Q: The target is the DUF86 domain-containing protein from Criibacterium bergeronii.

Target sequence: MLNSDKIALKQILSEIEMGYEIVDEVDIYDFLDDEILKRALAMTFINMAEFVISLSKEIRENTTHIPWLCIVDIRDTIIHNYQTFKMQVLYNIVKVEFTALKFELEKILEMDS

Starting binder: SEEEFEEIAEKKREALREIFEDMGLDEEDIEEFIEEYMEIFYEVVEKYGSPPKFVTPEIMEEFDEIFDEAMEVAQQ

The two are predicted to dock like this:
Amino acid sequence: MLNSDKIALKQILSEIEMGYEIVDEVDIYDFLDDEILKRALAMTFINMAEFVISLSKEIRENTTHIPWLCIVDIRDTIIHNYQTFKMQVLYNIVKVEFTALKFELEKILEMDS
Amino acid sequence: SEEEFEEIAEKKREALREIFEDMGLDEEDIEEFIEEYMEIFYEVVEKYGSPPKFVTPEIMEEFDEIFDEAMEVAQQ
Repeated sequence: MLNSDKIALKQILSEIEMGYEIVDEVDIYDFLDDEILKRALAMTFINMAEFVISLSKEIRENTTHIPWLCIVDIRDTIIHNYQTFKMQVLYNIVKVEFTALKFELEKILEMDS
Repeated sequence: SEEEFEEIAEKKREALREIFEDMGLDEEDIEEFIEEYMEIFYEVVEKYGSPPKFVTPEIMEEFDEIFDEAMEVAQQ
């Protein structure tokens, strides 16, 4: 694994932690009513996708169980369709998917420690 | 790996329960929506292999529709 891949993976993990912090003790209705939290979470996903894009092809091809393409597709949708994007999608991904994603990323970093 | 999969599945069930409880759904509706989500999750796993499981926009829409339906029921 390249040093740049290790840095990018840690940056993705940092965005995951930001996602947790944004929705911490916030239910779906409070989130959807909060324009600041929605913008913060949207930017979190955009940043995460930028770090995913910076990963080497080798890392992405050796970790096909991780939804790299879905993460990038979410970024593209946010950028091009922000005013119509369903922000609950991001909230639900943080709540339901981030724990598994974090676990898989930490496994990659541990194998190359 | 089977232990890791079972742990991921259990964590998803716990997260889904929290979301649906926050919506104000009763226990019967919560269990029904969790099972709908998990059926799609297991079908994706069976078709595409181990996690992650929603590799296409169409599959992501199926999950999102469950949350939309749950929010509609909660507002009744």

A: All structures and outcomes here are computed, not measured, with each effect drawn from a comparison of predicted interfaces.

Q: The first trial is K12W, in the binder's first helix. What happens?

A: Computed binding goes down sharply. K12 lies against the target's V96 and forms a salt bridge with its E97. Tryptophan is bulky and cannot supply that charge, which may explain the loss, but the mutant has no reliable predicted placement, so its contacts are unknown.

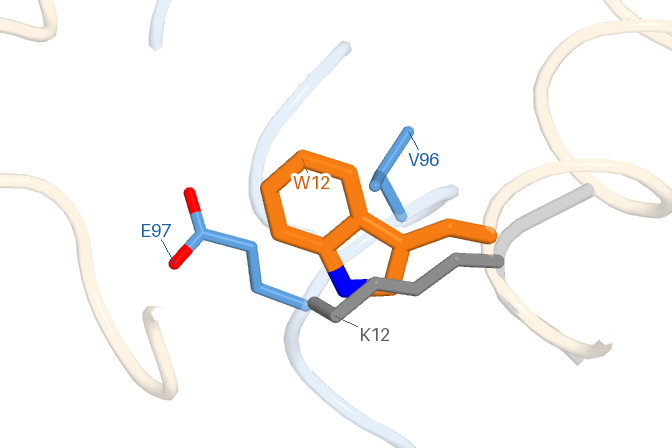
K12W is shown near V96 and E97, with the old side chain gray, the new one orange and target residues blue. These views use one predicted model apiece and draw its polar contacts as dashes; the text goes by what most predictions agree on, which may be fewer bonds.

Q: What about P52I, in the binder's loop before helix 3?

A: Predicted affinity is higher, making this the best design so far. Proline rests on the target's H65, whereas isoleucine reaches its L101, plausibly a good hydrophobic partner for a branched side chain. Binder S50 also gains a hydrogen bond to the backbone of target H65, while binder D68 loses one to target Q88.

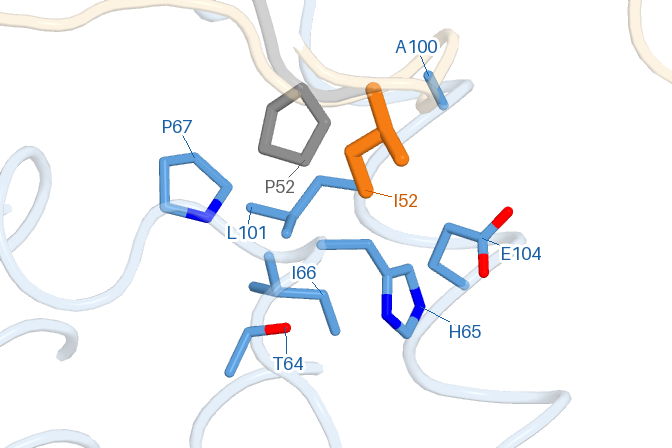
P52I is shown with target residues including H65, I66, A100 and L101.

Q: With I52 kept, how does D68W in helix 3 fare?

A: It is a poorer predicted binder. The aspartate pairs with the target's positively charged K86, while tryptophan only grazes target Q88. The large ring seems to give up a salt bridge without finding a surface to cover.

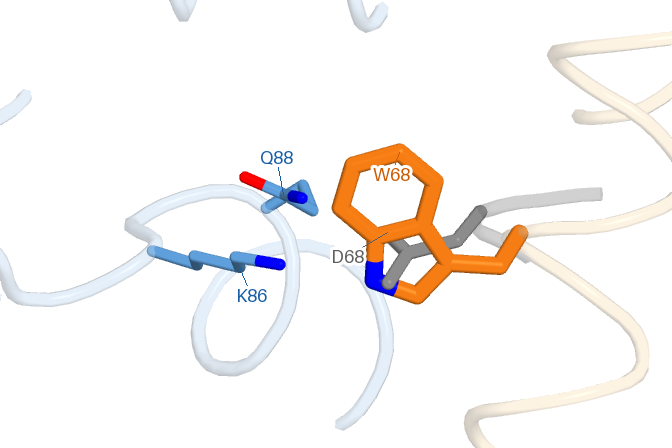
D68W is shown with the target's K86 and Q88.

Q: And reversing a charge with E4K, near the start of helix 1?

A: Computed binding is essentially unchanged, so E4 stays. Glutamate and lysine both lean on the target's F103, probably through the hydrocarbon stretch they share, which would make the charge at the tip less important.

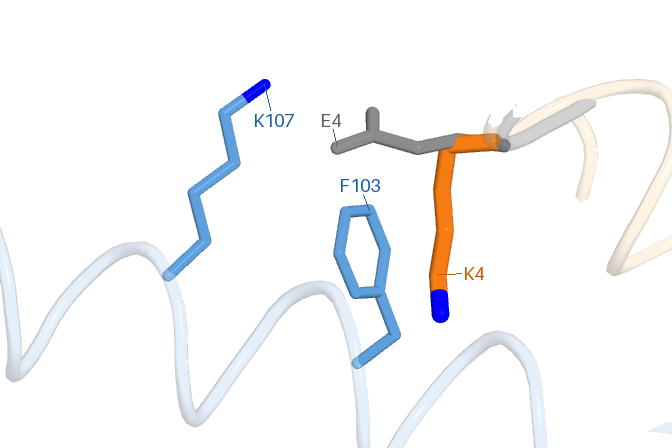
E4K is shown with the target's F103 and K107.

Q: What does M60L do in helix 3?

A: The mutation is computed to be favorable and joins I52 in the best design so far. Methionine touches the target's I74. Leucine keeps that contact and adds V89 and I93, so its forked end appears to fit this hydrophobic patch more fully. Binder I52 also settles against target I66.

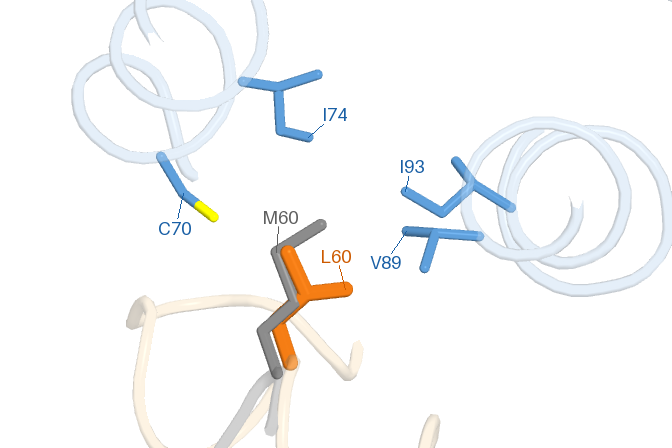
M60L is shown with the target's C70, I74, V89 and I93.

Q: Back in helix 1, what comes of I19L?

A: It is expected to hurt. Isoleucine lies along the target's K95, and leucine touches both K95 and N92. Binder M71 gains target I28 too, but binder I8 leaves target A100, and binder K12 and A15 lose their packing on target V96. Moving the side chain's branch may change how the whole helix sits.

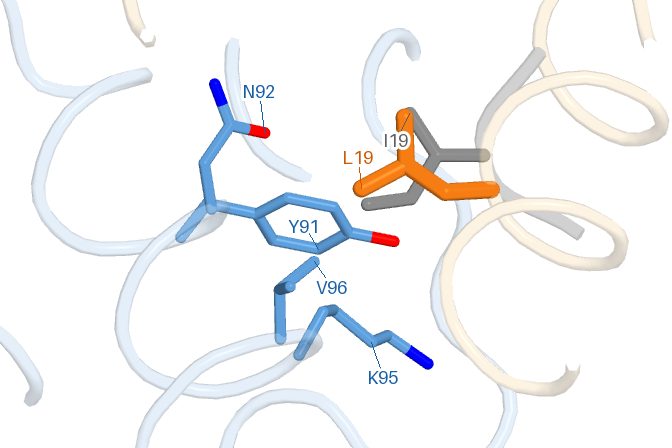
I19L is shown with the target's Y91, N92, K95 and V96.

Q: What about E18P, one position earlier?

A: Predicted affinity is lower. E18 makes a salt bridge with the target's K95, while proline has no lasting contact and tends to disturb a helix. Binder D22 also ends up close to target D27, where the negative charges could repel.

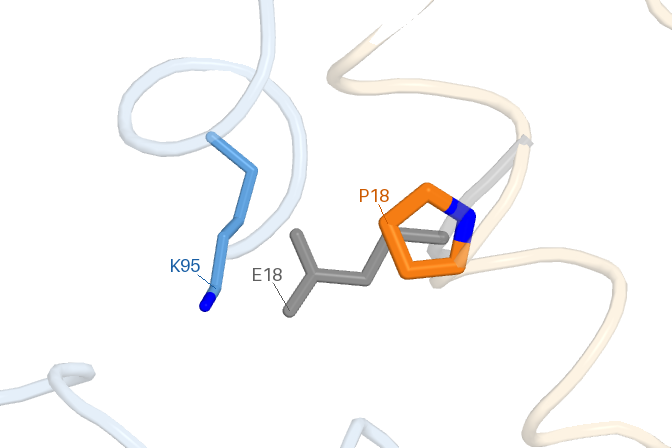
E18P is shown with the target's K95.

Q: How does I19V compare with the best design so far?

A: Computed binding goes down. Valine still touches the target's K95, and binder M71 again picks up target I28, but binder I8 and M23 lose target A100 and Y29, respectively. Valine branches like isoleucine yet is a carbon smaller, so length may matter here as well as shape.

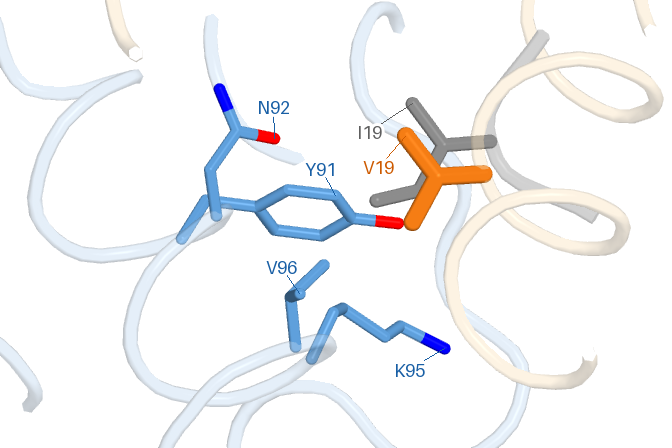
I19V is shown with the target's Y91, N92, K95 and V96.

Q: What is the effect of L60A in helix 3?

A: The change is computed to be unfavorable. Alanine appears too short to reach the target's I74, V89 and I93, which leucine covers. Binder F54 also loses target I71, and binder D64 loses its salt bridge to target K86. A new contact between binder K53 and target E97 does not seem to compensate.

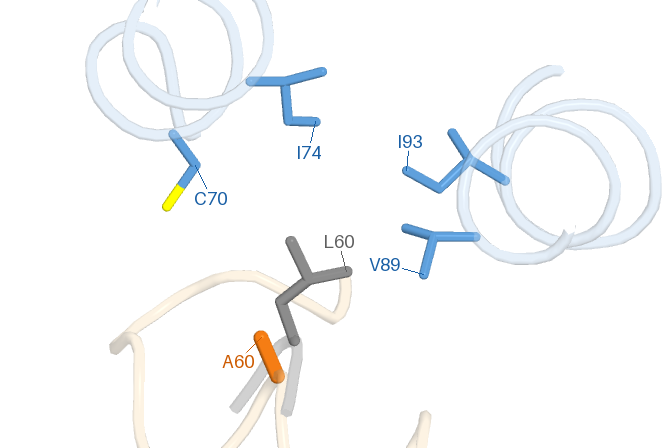
L60A is shown with the target's C70, I74, V89 and I93.

Q: And a polar side chain in helix 1, with I19Q?

A: This is a much poorer predicted binder. Glutamine keeps the contact with target K95, adds Y91 and hydrogen bonds to N92. Binder D64 gains contacts with target K86 and Q88, and binder M71 with target I28. However, the salt bridge from binder E18 to target K95 disappears, as does binder M23's packing on target Y29. All the replacements tried at position 19 disturb other helix 1 contacts, suggesting that isoleucine helps seat the helix.

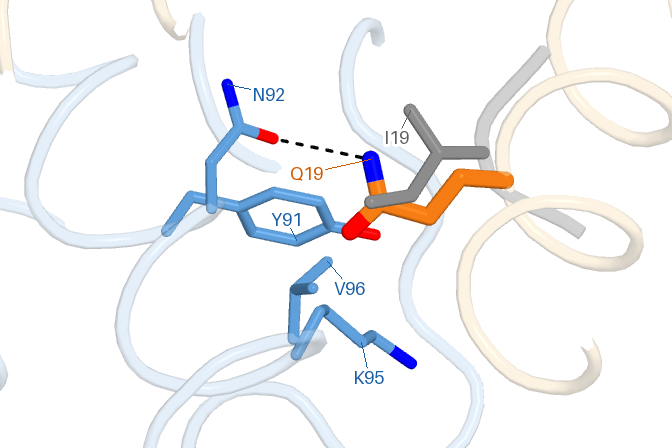
I19Q is shown with the target's Y91, N92, K95 and V96.

Q: What happens with K53G, in the loop beside I52?

A: Predicted affinity is much higher, and G53 is carried forward with I52 and L60. Lysine and glycine both hydrogen bond to the target's E97 through their backbone. Binder P57 gains target C70, while binder K12 loses a hydrogen bond to the backbone of target V96, and binder M23 loses its hydrogen bond and packing with target Y29. These contacts do not explain so large a gain. Glycine may let the loop adopt a shape that is difficult for other residues.

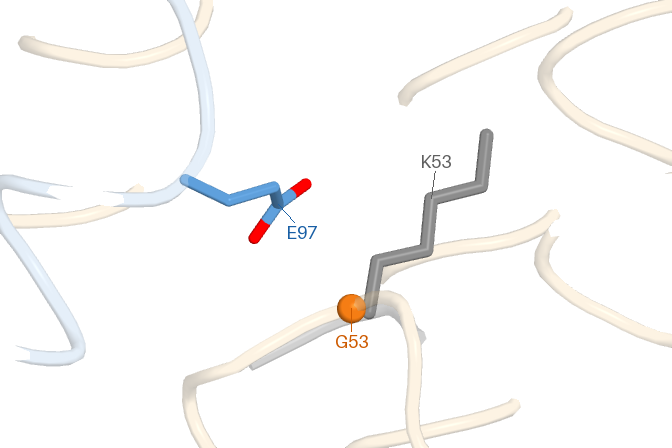
K53G is shown with the target's E97.

Q: In that same loop, what does P51N do?

A: It makes little difference to computed binding, and P51 is retained. Proline rests on the target's E104, while asparagine only brushes E97, A100 and E104. Binder I8 also loses target F103. Neither lost contact seems essential.

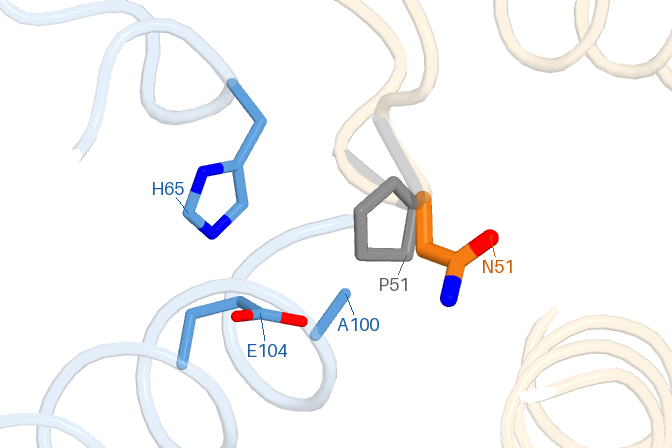
P51N is shown with the target's H65, A100 and E104.

Q: How about I8L, in helix 1?

A: Predicted affinity stays about level, so I8 remains. Both side chains cover the target's A100 and F103. Leucine adds target T99, while binder E4 loses a salt bridge with target K107. This surface appears to accept either hydrophobic shape.

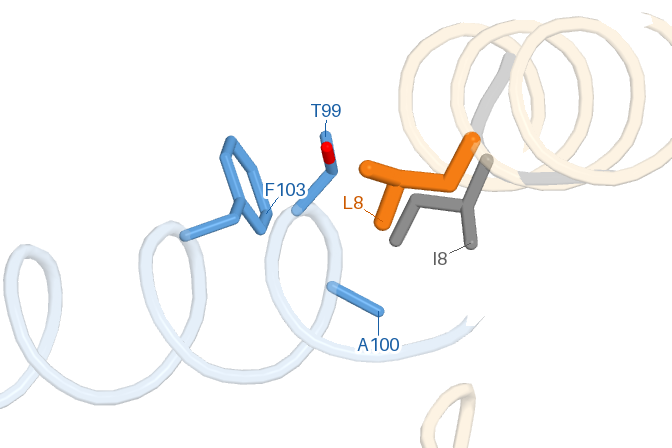
I8L is shown with the target's T99, A100 and F103.

Q: What follows from F63H, in helix 3?

A: It is computed to be roughly neutral and is not kept. Phenylalanine has no persistent target contact, and histidine barely reaches target E97. Binder P51 and D64 gain packing on target A100 and K86, respectively, while binder F54 and L60 lose target I74 and binder P57 loses target C70. These shifts may offset one another.

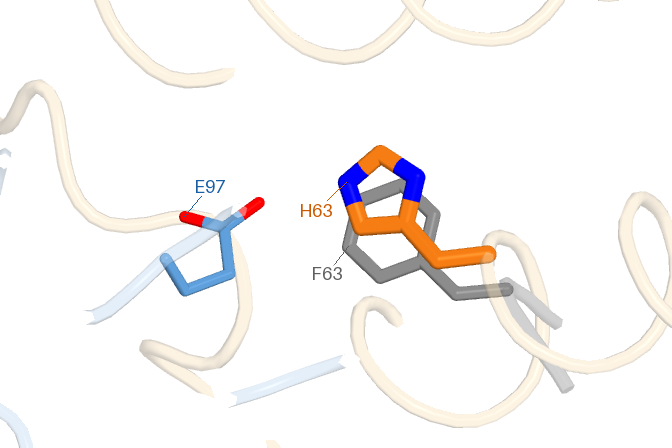
F63H is shown with the target's E97.

Q: What about L60P, in the same helix?

A: Computed binding goes down. Leucine's packing on the target's I74, V89 and I93 gives way to a faint touch on C70. Binder F54 also loses target I71 and I74, although binder P51 gains target A100. Like alanine, proline probably lacks the reach for this patch, and it may also strain the helix.

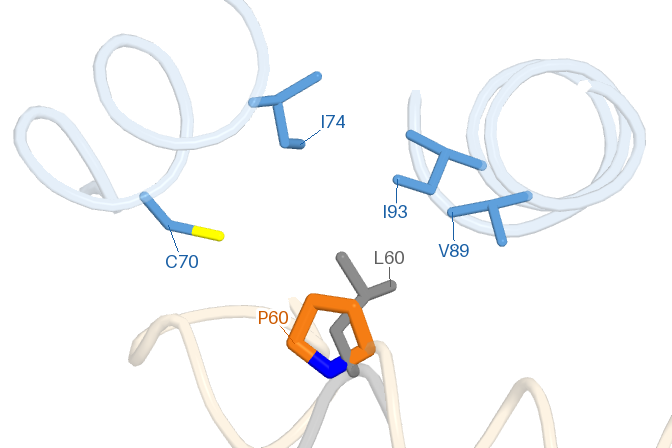
L60P is shown with the target's C70, I74, V89 and I93.

Q: And M23S, in helix 1?

A: It is expected neither to help nor to hurt, so M23 stays. In the best design so far, methionine only skims the target's I28 and Y29. The serine variant has a backbone hydrogen bond to Y29, and binder M71 gains target I28. With the methionine so lightly engaged, there is probably little to lose by shortening it.

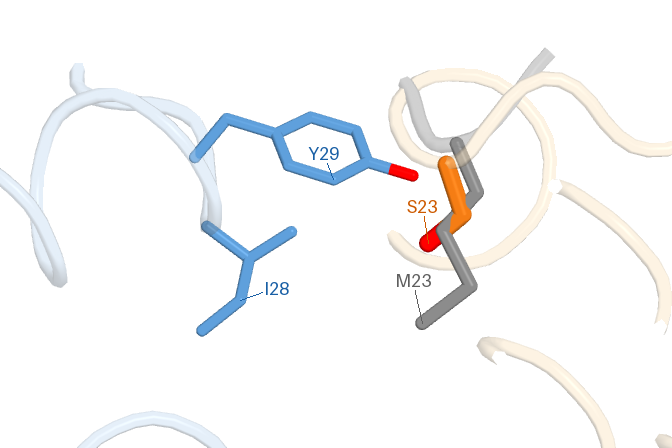
M23S is shown with the target's I28 and Y29.

Q: Which design is best overall?

A: The one combining P52I, K53G and M60L. It is a far better predicted binder than the starting design, and its interface is modelled with confidence.

Final binder: SEEEFEEIAEKKREALREIFEDMGLDEEDIEEFIEEYMEIFYEVVEKYGSPIGFVTPEILEEFDEIFDEAMEVAQQ

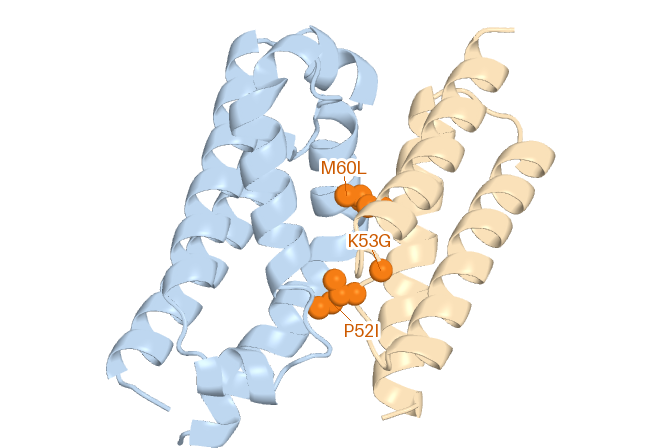
The final complex is shown with the target pale blue, the binder pale orange and the side chains that differ from the start as orange spheres.

Q: What does this target want from a binder?

A: The predictions favor branched hydrophobic side chains at binder positions 52 and 60, with glycine at 53. In the final design, I52 lies against the target's I66, P67, A100, L101 and E104, and L60 covers its I74, V89 and I93. Between them, G53 hydrogen bonds through its backbone to target E97, and F54, which is never varied, spreads over target residues including I71, I74 and I93.

Along helix 1, the predictions favor isoleucine at 19, against target K95. They also favor keeping the charge pairs of binder K12 with target E97, binder E18 with target K95 and, in helix 3, binder D68 with target K86. Binder positions 4, 8, 23, 51 and 63 tolerate the substitutions tried.

They disfavor tryptophan or proline where tried in place of those charged residues, alanine or proline at 60, and leucine, valine or especially glutamine at 19, where even a new hydrogen bond accompanies much lower predicted affinity.